# Minibinder design against a DUF4352 domain-containing protein

The target was a DUF4352 domain-containing protein from Pseudonocardiaceae, possibly a single domain of a longer chain. The site was a surface of loops and short helical segments, which the 73-residue starting minibinder met mainly with one helix, helped by neighbouring strands. All structures and outcomes here were computed, and none came from an assay.

Target sequence: MDCTNDIESCAIKFTVDKIEVSPQCDQYGTKAASGRKTLVLHVSLTTGALSPDGEAAAPMIFNPYSLKGLGADGFVHDAQPGMCTSYETRLSNTILPNSRYTGTVEVEVPESVSSIAAAYSTGGPNRGWVWEIGG

Starting binder: QLRIRRERSDIGAEAVLEIDDDYIIIEFKYDKKKGVYYSERYRREDFSPEKLEFVIKDFLFESDNFLKFALNQ

## Step 1: K57R and N65Y

K57R with N65Y severely compromised predicted affinity relative to the starting design. Binder Lys57 had rested against target Tyr87, while binder Asn65 had touched target Pro64 and hydrogen-bonded to target Asn63 and Asn93. The variant had no reliable pose. A bulky ring may have fitted poorly in that polar spot, but neither mutation was tested alone.

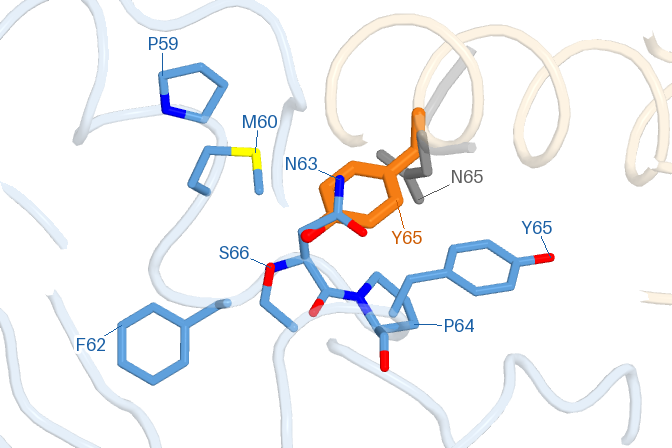
N65Y is overlaid on the earlier pose near target Asn63, Pro64 and Tyr65, with the old side chain gray, the new one orange and target residues blue. Dashes in these pictures mark polar contacts in a single prediction; the text follows the consensus of the predictions, so the two can differ.

## Step 2: F28A, E50W, N65I and F66L

According to the prediction, F28A, E50W, N65I and F66L made the binder far worse at holding the target. Binder Phe28 and Phe66 had both packed against target Tyr65, and binder Glu50 against target Tyr28. No dependable complex emerged. Losing aromatic packing and the amide of binder Asn65 could both have hurt, though the effects could not be separated.

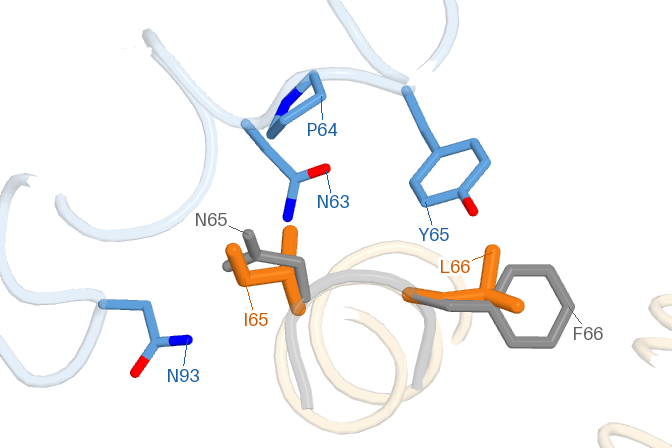
N65I and F66L are overlaid on the earlier pose beside target Asn63, Pro64, Tyr65 and Asn93.

## Step 3: F54Y and F61H

With F54Y and F61H, predicted binding went down. Binder Phe54 had nestled among target Asp26, Tyr28, Gly29, Ser86 and Tyr87, and binder Phe61 had lain against target Arg90 and Asn93. Both replacements were more polar, which may have suited these packing roles less well, but the pose was too uncertain to tell.

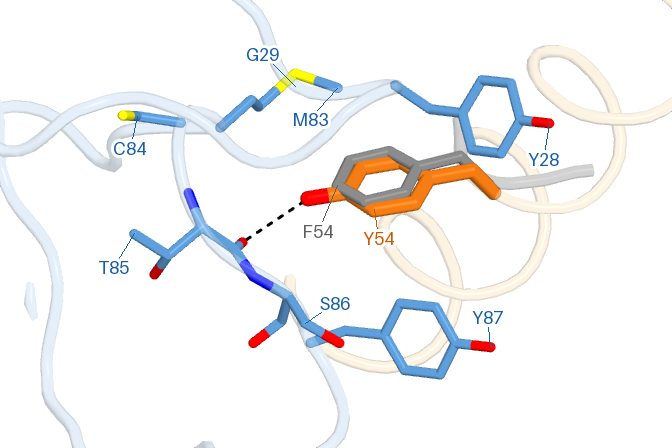
F54Y is shown with target Tyr28, Gly29, Ser86 and Tyr87.

## Step 4: F54L

The F54L variant was predicted to engage the target much less strongly than the best design so far, still the starting one. Its placement was uncertain, but this mutation stood alone. Leucine kept the hydrophobic character while giving up the broad, flat ring, suggesting that the patch around target Tyr28 and Ser86 needed phenylalanine's size and shape.

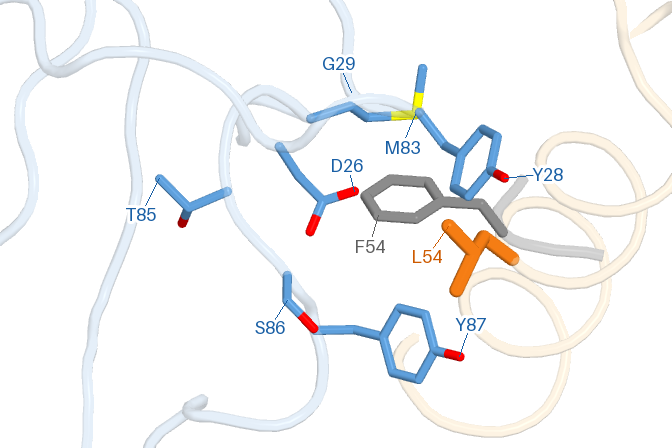
F54L is overlaid on the earlier pose among target Asp26, Tyr28, Gly29, Ser86 and Tyr87.

## Step 5: F61Y and E62V

F61Y with E62V left predicted affinity essentially unaltered. Binder Tyr61 kept the packing on target Arg90 and Asn93 and added hydrogen bonds to Asn93 and the backbone of target Leu91. Binder Val62 touched target Pro81, as glutamate had, and also target Tyr65. However, binder Lys68 lost hydrogen bonds to the side chains of target Asn93 and Thr94, so gains and losses may have cancelled. The pair was not kept.

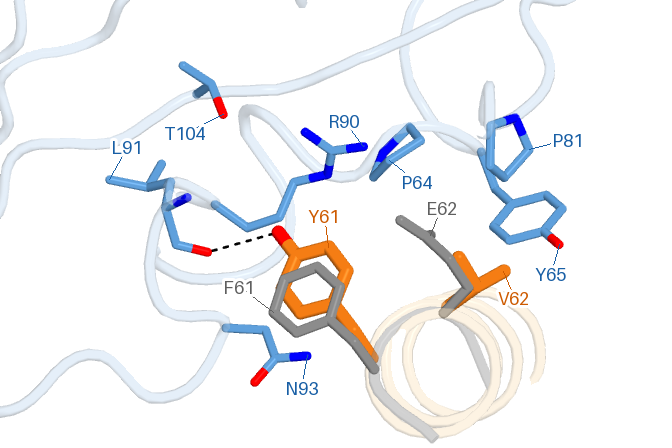
F61Y and E62V are shown with target Tyr65, Pro81, Arg90, Leu91 and Asn93.

## Step 6: E62S

E62S was predicted to loosen the binder's hold on the target. Binder Glu62 had packed against target Pro81, and the serine variant could not be placed with confidence. Since valine had been tolerated alongside F61Y, the lost charge was a less likely explanation than serine offering too little nonpolar surface to the proline.

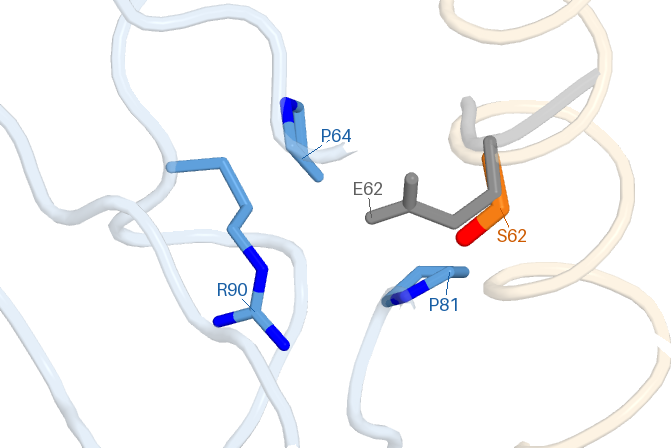
E62S is shown with target Pro64, Pro81 and Arg90.

## Step 7: E50L, F61T, D64A and K68H

For E50L, F61T, D64A and K68H together, computed binding fell sharply. Binder Phe61, Asp64 and Lys68 had all met target Asn93, the first by packing and the others by hydrogen bonds, while binder Glu50 had touched target Tyr28. No trustworthy pose remained. Disturbing so much around Asn93 at once was a plausible cause.

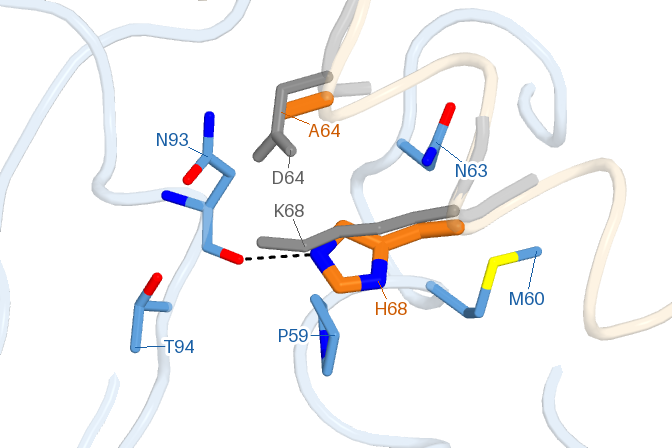
K68H and D64A are shown with target Pro59, Asn63, Asn93 and Thr94.

## Step 8: D58H and K68Q

The variant with D58H and K68Q was predicted to engage the target more strongly than the best design so far. Binder Asp58 had touched only target Met83. Histidine also packed against target Ser86 and Tyr87 and hydrogen-bonded to the backbone of Thr85 and Tyr87, as a ring with polar nitrogens can. Binder Gln68 kept lysine's bond to the backbone of target Asn93, gave up its other hydrogen bonds and gained packing on target Pro59. Either mutation could have contributed, and both were carried forward.

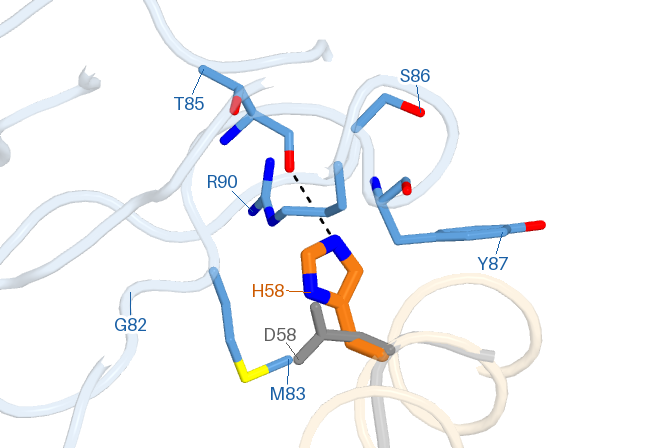
D58H is shown with target Met83, Thr85, Ser86 and Tyr87.

## Step 9: F69S

F69S compromised predicted affinity. Binder Phe69 had spanned target Met60 and Tyr65, whereas serine reached only the tyrosine. New contacts from binder Asn65 to target Asn63 and Tyr65 evidently did not compensate. The likely lesson was that this position needed a large side chain to cover the methionine.

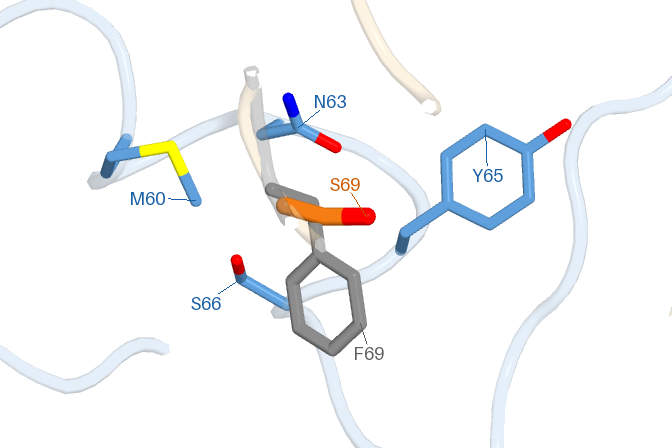
F69S is shown with target Met60, Asn63, Tyr65 and Ser66.

## Step 10: Y37P, Y38Q, K57F and H58K

The prediction had Y37P, Y38Q, K57F and H58K making the binder much worse at holding the target. Binder Tyr37, Tyr38 and Lys57 had packed against target Tyr65, Pro81 and Tyr87, respectively. No credible pose was found. Proline may have disrupted the binder's strand, and lysine may have been a poor substitute for binder His58 near positively charged target Arg90.

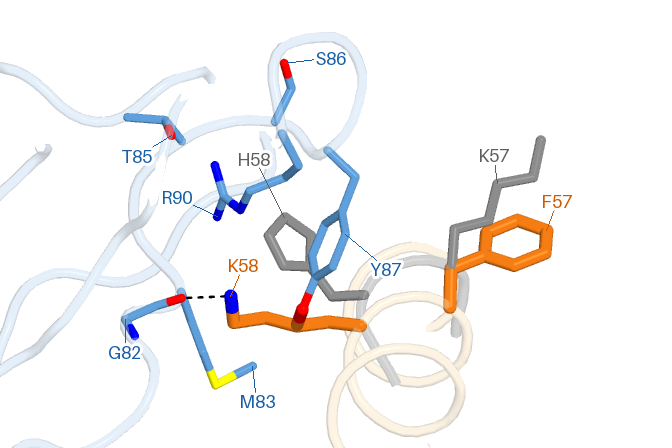
H58K and K57F are shown with target Met83, Thr85, Tyr87 and Arg90.

## Step 11: Y37V, E53D, E62Y and F69W

With Y37V, E53D, E62Y and F69W, predicted binding went up. Where binder Glu62 had touched only target Pro81, tyrosine spread across target Pro64, Pro81, Gly82 and Met83 and hydrogen-bonded to the Gly82 backbone. Binder Trp69 kept the packing on target Met60 and Tyr65 and added a bond to the Tyr65 backbone. Both rings combined a broad face with a hydrogen-bond donor, which plausibly suited this surface.

Binder Val37 still touched target Tyr65, and binder Asp53 only grazed target Tyr87. Meanwhile, binder His58 traded its bond to the Tyr87 backbone for one to target Arg90. No mutation could be credited alone, and all four were kept.

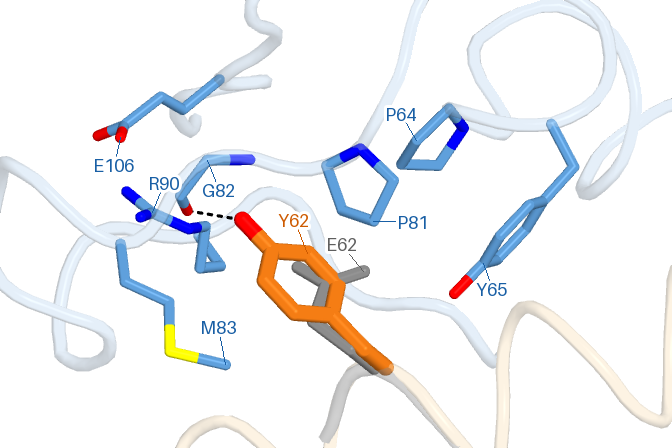
E62Y is shown with target Pro64, Pro81, Gly82 and Met83.

## Step 12: D53E, D64N, F66L and N72D

The variant carrying D53E, D64N, F66L and N72D was expected to engage the target less strongly than the best design so far. Binder positions 53 and 64 stayed marginal, Leu66 still met target Tyr65, and Asp72 still met target Met60. Elsewhere, binder Tyr38 shifted from target Pro81 to Met83. The contacts did not clearly explain the loss, though a smaller side chain against the tyrosine or a charge beside Met60 may have been unfavorable.

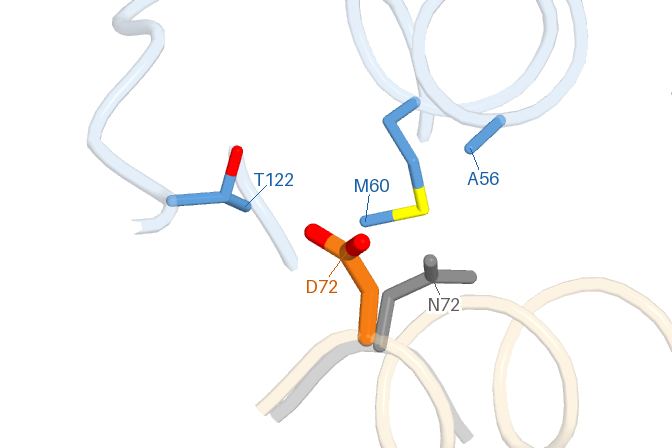
N72D is shown with target Ala56, Met60 and Thr122.

## Step 13: S48T

Predicted affinity was about the same with S48T. This binder loop position only brushed target Tyr28 as either serine or threonine, so the extra methyl group apparently had little to act on. The mutation was not kept.

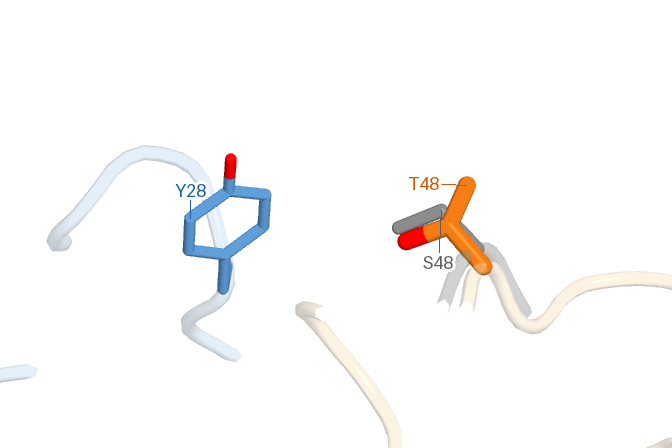
S48T is shown with target Tyr28.

## Step 14: F61M, Y62W, F66Y and W69M

F61M, Y62W, F66Y and W69M greatly weakened the binder's predicted hold on the target. The original rings had covered a surface running from target Met60 and Tyr65 to Pro81 and Arg90, and the variant had no well-defined pose. Methionines lacked those flat faces, and tryptophan at binder position 62 may have been unable to reproduce tyrosine's fit against target Gly82. The individual costs remained unknown.

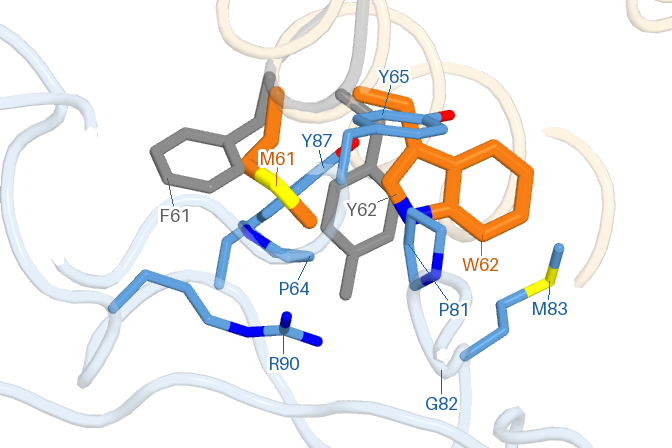
Y62W and F61M are shown with target Pro64, Pro81, Gly82, Met83 and Arg90.

## Step 15: K29R

For K29R, computed binding rose. Neither lysine nor arginine at this binder strand position made lasting contact with the target, so the contacts did not explain the gain. An indirect effect on the binder's fold was possible. The mutation was carried forward.

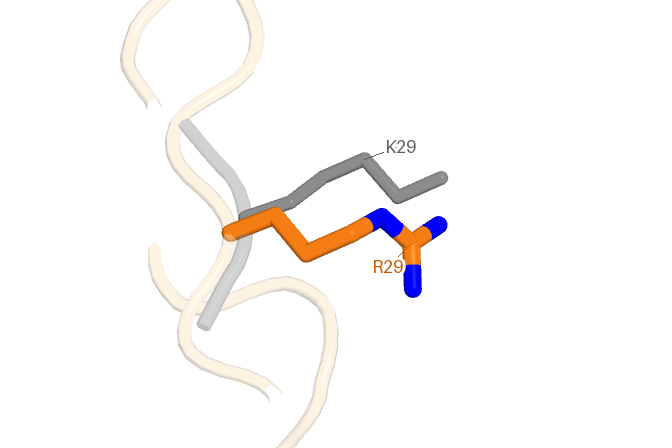
K29R is shown with no target residue close enough to be drawn.

## Step 16: K34E and H58F

The variant with K34E and H58F was predicted to bind less strongly than the best design so far. Binder position 34 stayed off the interface. Binder Phe58 packed against target Met83, Tyr87 and Arg90 but could not make histidine's hydrogen bonds to Arg90 and the Thr85 backbone. Binder Lys51 also lost its bonds to target Tyr28, Gly29 and Thr30. This suggested that a ring alone was insufficient at position 58, although K34E could have contributed.

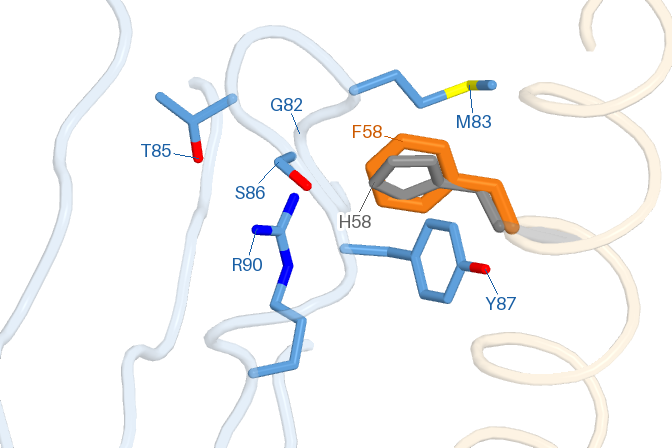
H58F is shown with target Met83, Thr85, Tyr87 and Arg90.

## Step 17: F28V and W69S

F28V with W69S badly compromised predicted affinity. Binder Phe28 and Trp69 had both packed against target Tyr65, with the tryptophan also covering target Met60. The complex could no longer be modelled reliably. The result agreed with the earlier cost of serine at position 69, and shrinking Phe28 may have added to it.

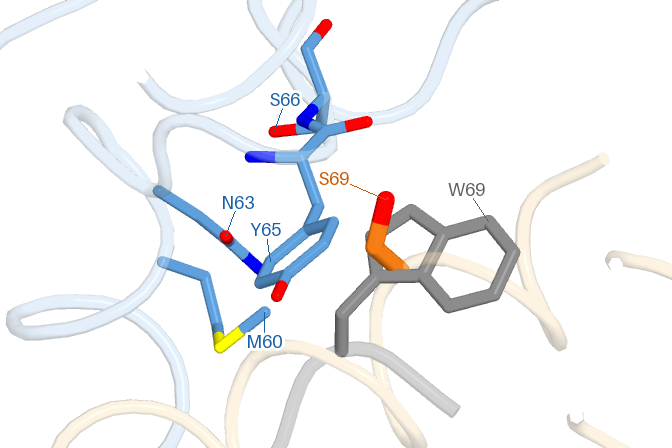
W69S is shown with target Met60, Asn63, Tyr65 and Ser66.

## The resulting design

The best design overall came from step 15 and carried K29R, Y37V, E53D, D58H, E62Y, K68Q and F69W. It had a confidently modelled interface and was predicted to bind far better than the starting design.

Final binder: QLRIRRERSDIGAEAVLEIDDDYIIIEFRYDKKKGVVYSERYRREDFSPEKLDFVIKHFLFYSDNFLQWALNQ

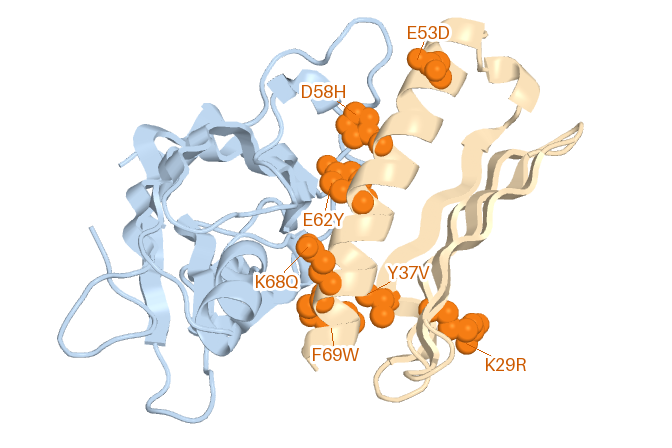
The whole final complex is shown with the target pale blue, the binder pale orange and side chains that differ from the start as orange spheres.

## What the target favored

The predictions favored a row of aromatic side chains along the binder's helix: Phe54 against target Tyr28 and Ser86, Phe61 against target Arg90 and Asn93, Tyr62 across target Pro81 to Met83, and Trp69 over target Met60 and Tyr65. Binder Phe28 and Phe66 also lined target Tyr65, and tyrosine appeared tolerable at position 61. The evidence from lone mutations was for an aromatic ring at 54, something larger than serine at 62 and 69, and, for unexplained reasons, arginine at 29.

The favored designs also paired packing with hydrogen bonds to the target's backbone, through binder His58, Tyr62, Gln68 and Trp69, and they retained Asn65 beside target Asn63 and Pro64. These preferences were less certain because they came from grouped mutations. The predictions argued against shrinking the interface rings and, more tentatively, against replacing binder His58 or Asn65 with side chains that lacked their shape and polarity.